# Mutating a minibinder against an archaeal DUF1795 domain-containing protein

Target sequence: MAPSYSVYDNGEIKFEYPVKFEVKENNTKYADGDVLLLRAEIPEDDYYSENIEVFKWHNRSLDERLQEFSDNPFLTPLWRGEIQGRPAALDLLVSIGGCPVYHLNIQGQNDVYEITYTITTSNYPTRKITLGNETFEIPENFAHIIETLKFH

Starting binder sequence: GRIYTEEEKERLAKELAEALLAVFRKAAPSVEYSAEYEVYETHALITIYKAGIPQPQYPMIAKIEDLEAYIEMLR

Folding the sequences together gives this model.
Amino acid sequence: MAPSYSVYDNGEIKFEYPVKFEVKENNTKYADGDVLLLRAEIPEDDYYSENIEVFKWHNRSLDERLQEFSDNPFLTPLWRGEIQGRPAALDLLVSIGGCPVYHLNIQGQNDVYEITYTITTSNYPTRKITLGNETFEIPENFAHIIETLKFH
Amino acid sequence: GRIYTEEEKERLAKELAEALLAVFRKAAPSVEYSAEYEVYETHALITIYKAGIPQPQYPMIAKIEDLEAYIEMLR
């Protein structure tokens, strides 16, 4: 059976994610207009095996957003380019032996949308995705989110 | 595998947080960093924050059984 997907759509951004993800937060507002649009997880024990967080960072450009992490010694820039005509950046954040966290930041009109994807297990499906002219092997569920991502 | 008491998990998570914080401070001495930790049954979450930025700079997620090794690797 093909996996079933849930649809996130807030009228600005839309994407699909697997139905096995349990939504933990939706539209949680932070100070200064920032919003956690979605936090969803595949539960495992008292934690998770995979985690999605989608943020809307208010009143920022992509360059400003990336500067906030420019000093991080564990950040590996993977790709810079455009997604649907919007400047975008993919980064991998992995400590010594720690769990990988992928960060995709995409320029909006007056804000930045960010998708973070965390894997805490050693066995997870991966597949290839193409961004611009480059190919990456990333977690399968993250690839699906990126490939179905649409801006209204 | 080894059984950890809650006190041991807390101590190790705190030690790892301090070791990671030292790495960040060494990499960018002019930046004001802080660290927090949270302990779960099988994992610890270590979070590094940069002053004035609400999103964590680094969420390290590590298995409890690996904490001692990670602390040694960062020293």

Every structure and every effect on binding described here is predicted by computation rather than measured.

## The binder's third strand and the contacts around it

Round 1 tries Y40T+Q57R+L74T, and the binder is predicted to bind as before. T40 trades packing on target D46 and Y47 for a hydrogen bond to D46, and T74 picks up target I96. R57, on the third strand, loses glutamine's contacts with target E68, F69 and N72 and sits near the like-charged target R65. Gains and losses may offset each other. The starting sequence remains the working design.

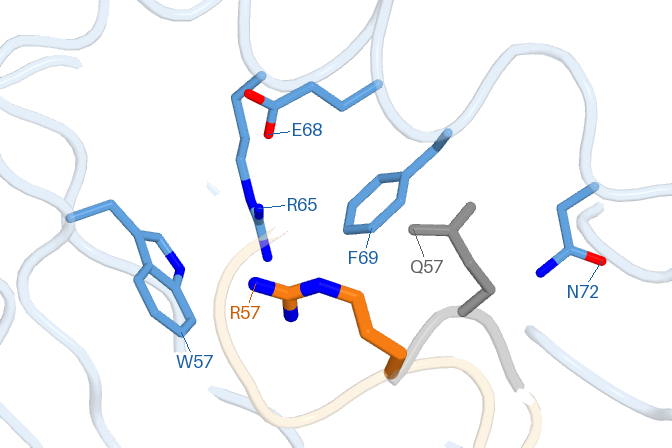
Q57R near target R65, E68, F69 and N72, with the old side chain gray, the new one orange and target residues blue. Throughout, dashed lines are the polar contacts of just the one model drawn; the text goes by what most predictions agree on, which may be fewer bonds.

Round 2 is V31R, which is expected to make binding neither stronger nor weaker. This loop valine only grazes target D71, whereas arginine forms a salt bridge with it. Small losses elsewhere, including binder Y40 against target Y47, may cancel the benefit, and V31 stays.

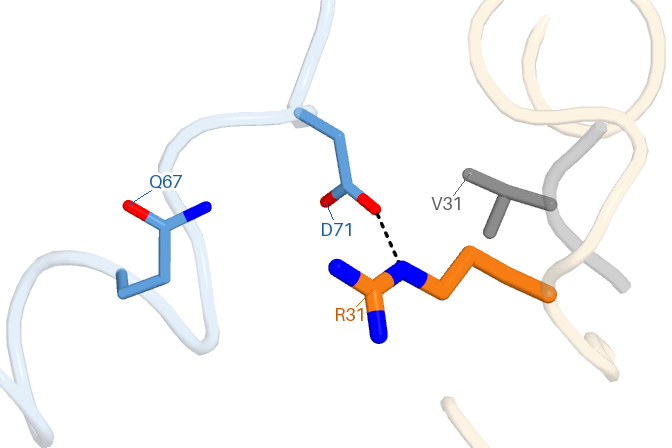
V31R beside target Q67 and D71.

In round 3, the predicted affinity of Y70L comes out even with the working design. Leucine on the second helix still rests against target G97 but cannot make tyrosine's hydrogen bond to that residue's backbone. That suggests the bond contributes little. Y70 is retained.

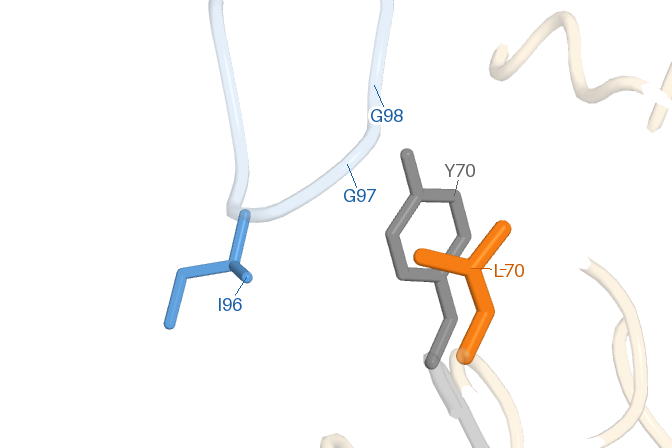
Y70L next to target I96, G97 and G98.

Round 4 combines T47Y+P59F+I61A, and its modelled binding outperforms the working design. P59 hardly reaches target L93 and V101, while F59 settles against target V101, T118 and T120. A61 keeps target T120 but gives up target Y47 and C99. Binder position 47 has no steady target contact before or after. An aromatic ring covering valine and threonine methyl groups is a plausible source of the gain, though no mutation is tested alone. All three are carried forward.

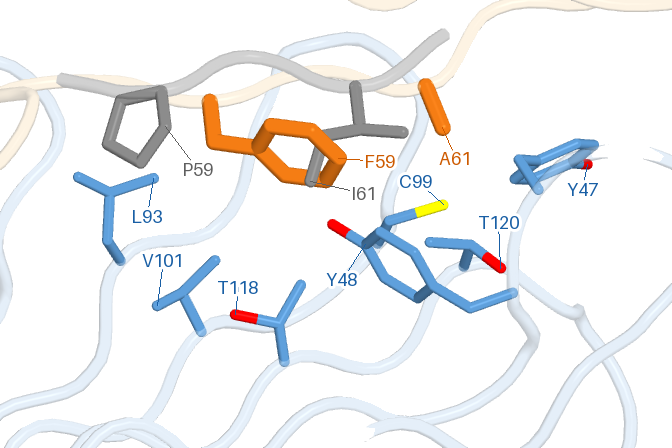
P59F and I61A among target Y47, L93, C99, V101, T118 and T120.

## The binder's loops

Round 5 brings P54D, a weaker binder than the working design by prediction. The loop proline lies against target Y30 and W57, and aspartate keeps only Y30. Proline's nonpolar ring suits aromatic faces and restrains the backbone, so a carboxylate probably costs packing and perhaps loop shape. P54 stays.

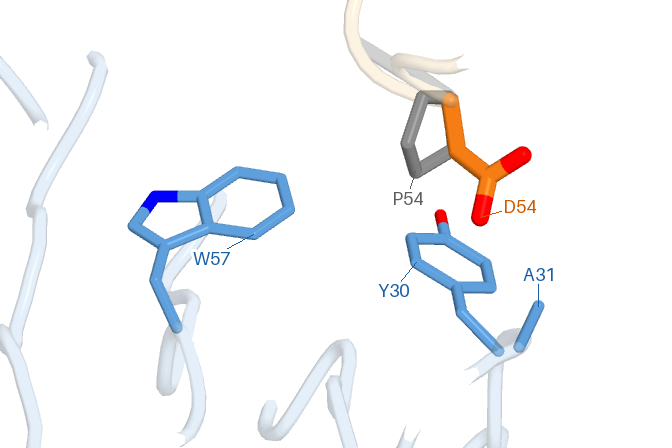
P54D with target Y30, A31 and W57.

In round 6, T42E behaves as an improved binder in the model. The loop threonine just brushes target D45, and glutamate makes no steady target contact, so the contacts don't explain the gain. T42E joins the working design.

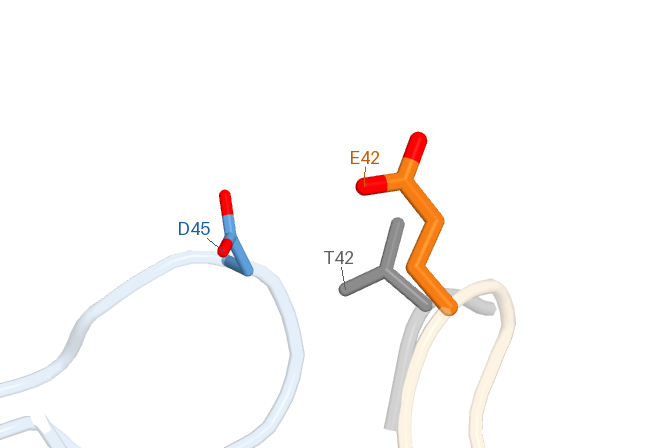
T42E and target D45.

## The target's I96 and Y47 loops

Round 7 introduces Y70R, and the binder is now predicted to bind far less readily. In the current working design, Y70 lies against target I96 and G97. Arginine keeps G97 and hydrogen bonds to its backbone, but loses I96, as does binder L74. Binder Q55 also loses its bond to target T116. The likely problem is a charge disrupting a nonpolar patch, and the mutation is dropped.

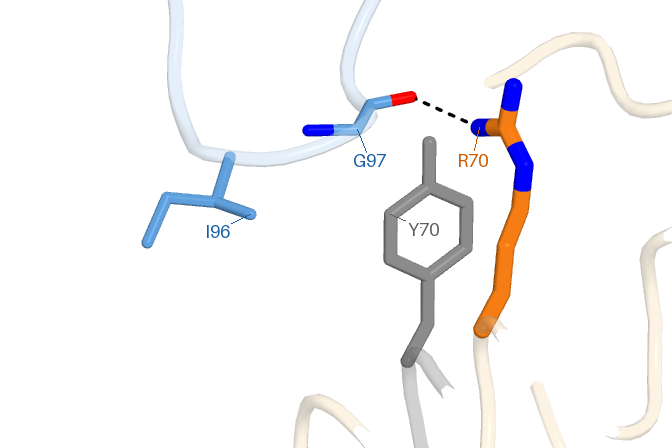
Y70R beside target I96 and G97.

Round 8 is M60G, and the prediction gives reason to expect stronger binding. Methionine on the third strand presses against target S95 and I96, while glycine only skims S95. Elsewhere, binder L20 gains contact with target F74. Removing bulk or freeing the backbone may let the surrounding interface seat better, even with less direct contact here. M60G is carried forward.

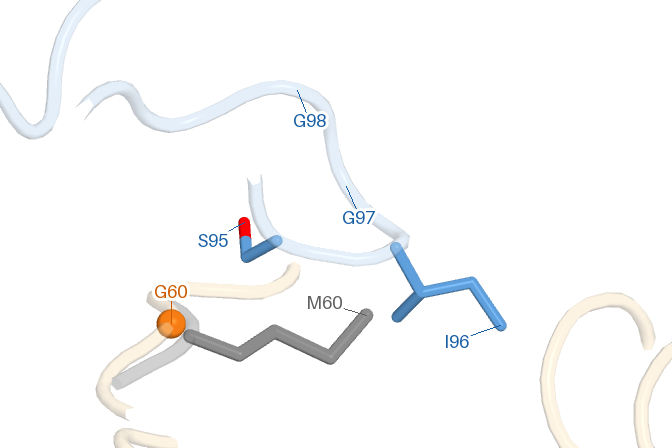
M60G alongside target S95, I96, G97 and G98.

In round 9, the computed affinity of L45D comes out level with the working design. Aspartate on the second strand keeps leucine's contact with target Y47 and adds a hydrogen bond, but binder H43 loses its own bond to that tyrosine. It looks like an exchange of one bond for another, with a little packing lost elsewhere. L45 stays.

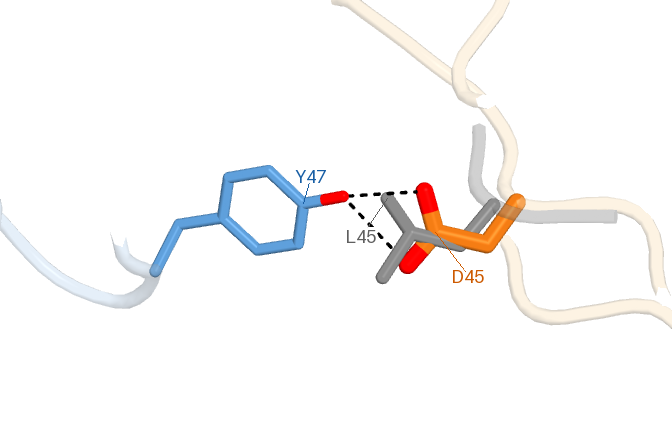
L45D next to target Y47.

## Along target F69, F74 and I96

Round 10 tests A27V+Q57D+Y58W, whose predicted binding falls far below the working design. V27 touches target P73 as alanine does. D57 keeps the backbone hydrogen bond to target N72, but loses target F69 and brings a negative charge near target D71. W58 holds target F74 and S95 and reaches G97 and G98, while losing target L93 and the bond to the I96 backbone. Repulsion and the bulkier ring could both contribute, and this round cannot separate them. None is kept.

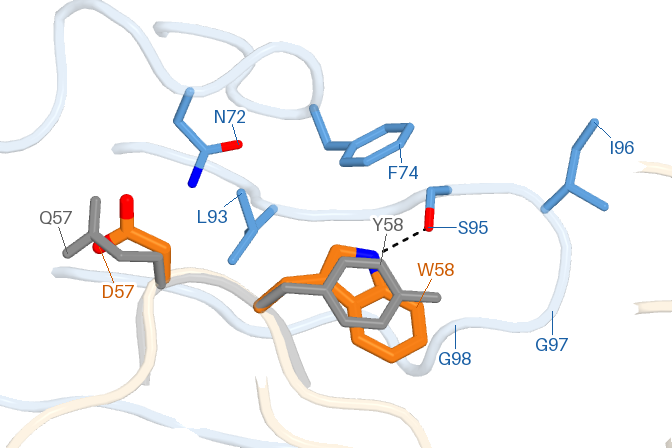
Y58W and Q57D among target N72, F74, L93, S95 and I96.

Round 11 tries Q57L, predicted to be an equivalent binder to the working design. Leucine preserves both the packing against target F69 and the hydrogen bond to target N72, which comes from the binder's backbone. Glutamine's amide therefore seems dispensable, but with nothing gained, Q57 stays.

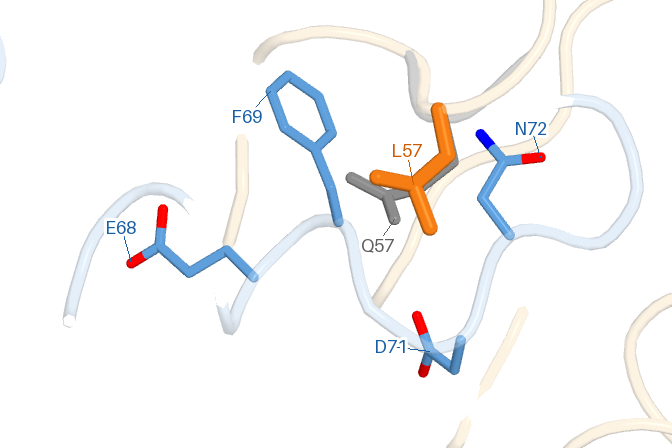
Q57L with target E68, F69, D71 and N72.

In round 12, L74F behaves as a compromised binder in the model. Phenylalanine at the end of the second helix keeps leucine's contact with target I96 and also reaches target F74. New backbone hydrogen bonds appear nearby, but binder M73 comes off target I96 and binder Y70 stops packing against target G97. The larger ring may shift the helix enough to outweigh its added contacts. L74 is retained.

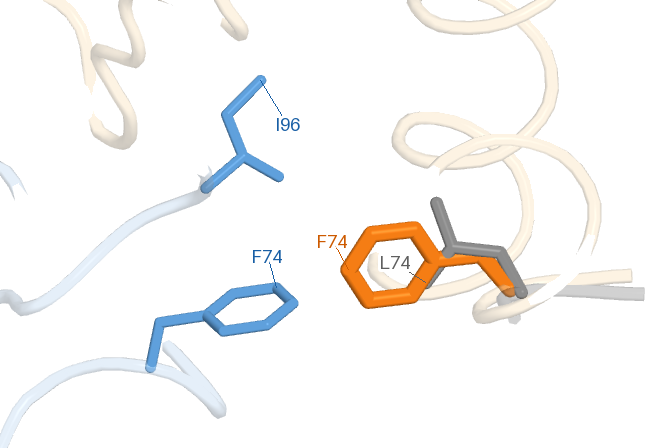
Binder L74F beside target F74 and I96.

Round 13 makes Y70F, and the binder is expected to bind as before. Phenylalanine covers target I96 and G97 just as tyrosine does. Taken with leucine and arginine at this position, that suggests nonpolar bulk matters and the hydroxyl is optional. The working design keeps Y70.

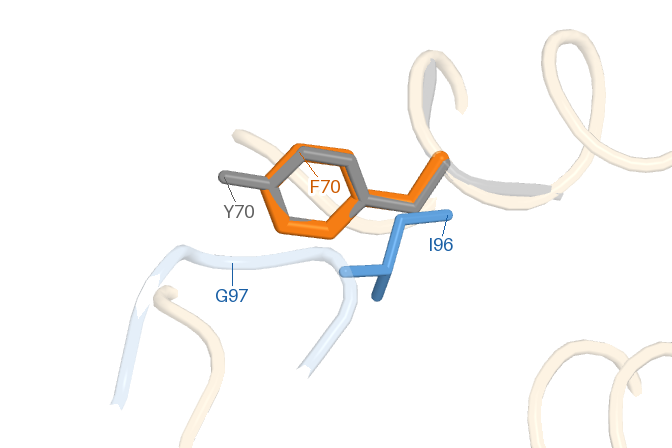
Y70F with target I96 and G97.

## Facing target E68 and D71

Round 14 is I53Y, which by prediction neither strengthens nor weakens binding. Both side chains lean from a binder loop onto target E68. The larger ring finds no new steady partner, which may be why it adds nothing. I53 stays.

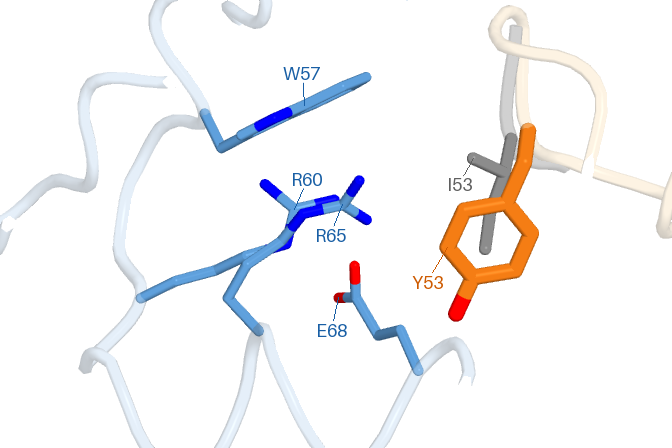
I53Y near target W57, R60, R65 and E68.

In round 15, the modelled affinity of K50R comes out even with the working design. The second-strand lysine hydrogen bonds to the backbone of target E68, while arginine makes only glancing contact with target Q67 and E68. Binder I53 gains target W57, so either that compensates or the bond is worth little. K50 is retained.

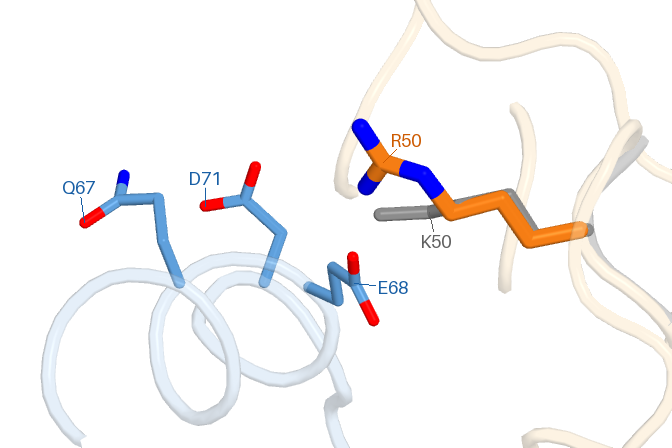
K50R beside target Q67, E68 and D71.

Round 16 tests Y33F, whose predicted binding parallels the working design. This first-strand tyrosine scarcely reaches target D71, and phenylalanine has no steady target contact. The position seems too peripheral for the hydroxyl to matter, and the mutation is not kept.

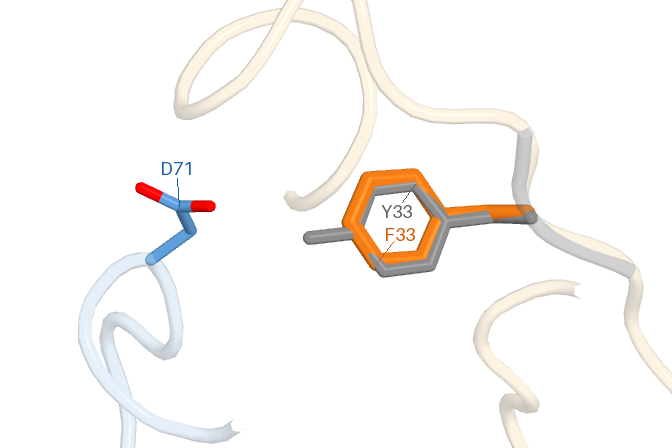
Y33F and target D71.

## Around the target's N72 to F74 loop

Round 17 brings L20M, computed to be a weaker binder than the working design. Leucine on the first helix sits against target F74, and methionine keeps that contact while adding target I96. The contacts alone don't account for the loss, though a flexible, unbranched side chain may fill this space less snugly. L20 stays.

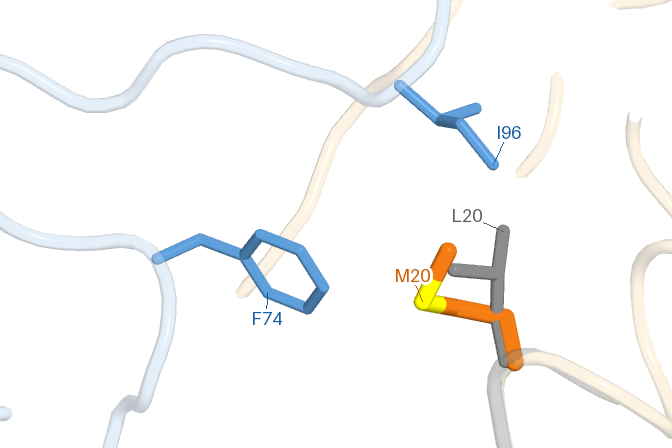
L20M next to target F74 and I96.

In round 18, Q57M behaves in the model as the equal of the working design. Like glutamine and leucine, methionine lies against target F69 and preserves the backbone bond to target N72. The position appears to accept several uncharged side chains of similar reach. Q57 is retained.

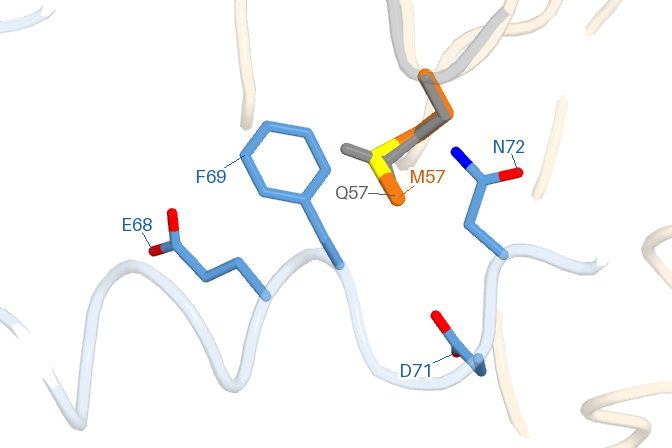
Q57M among target E68, F69, D71 and N72.

Round 19 combines E42T+L45D+Q57D, and the binder is predicted to bind far less readily. T42, which just grazes target D46, reverses the mutation kept in round 6. D45 again takes over the hydrogen bond to target Y47 from binder H43. D57 keeps target N72 but loses target F69, and binder I53 comes off target E68, both as in round 10. L45D alone makes little difference, so the reversion and Q57D are the likelier causes, though their shares are unknown. The variant is dropped.

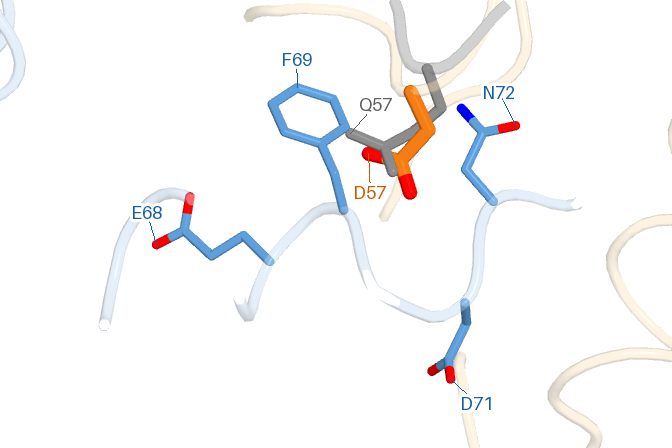
Q57D near target E68, F69, D71 and N72.

## The interface as a whole

The best design is the working design from round 8, carrying T42E+T47Y+P59F+M60G+I61A. It is predicted to bind far better than the start, and its interface is modelled with confidence.

Final binder sequence: GRIYTEEEKERLAKELAEALLAVFRKAAPSVEYSAEYEVYEEHALIYIYKAGIPQPQYFGAAKIEDLEAYIEMLR

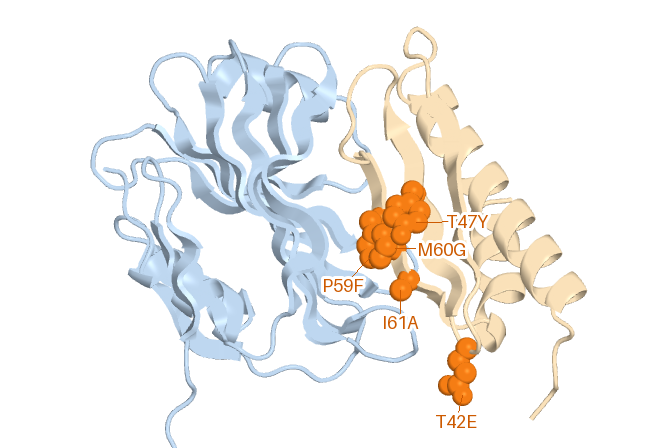
The final complex, with the target pale blue, the binder pale orange and side chains that differ from the start as orange spheres.

The predictions favor a binder that lays its third strand along the target's sheet. Binder Y58 meets target F74, L93 and S95, and binder F59 covers target V101, T118 and T120, followed by small residues at 60 and 61. Glycine at 60 helps as a single mutation, whereas F59 and A61 are supported only together with T47Y. In the preceding loop, binder P54 rests on target Y30 and W57, and binder Q55, never mutated, hydrogen bonds to target R65, E114 and T116. At binder 57, glutamine, leucine and methionine serve equally against target F69.

On the helices, the models favor nonpolar side chains of the right shape: leucine at 20 for target F74, leucine at 74 for target I96, and tyrosine or phenylalanine at 70 for target I96 and G97, with leucine also tolerated there in the starting design. They prefer glutamate to threonine at binder 42, for reasons the contacts don't show.

The predictions argue against arginine at binder 70, aspartate at 54, methionine at 20 and phenylalanine at 74. Aspartate at 57 is suspect too, although it appears only in combinations. Adding a salt bridge to target D71 or swapping hydrogen bonds at target Y47 brings no predicted gain, so well-fitted nonpolar packing looks like the first thing to protect.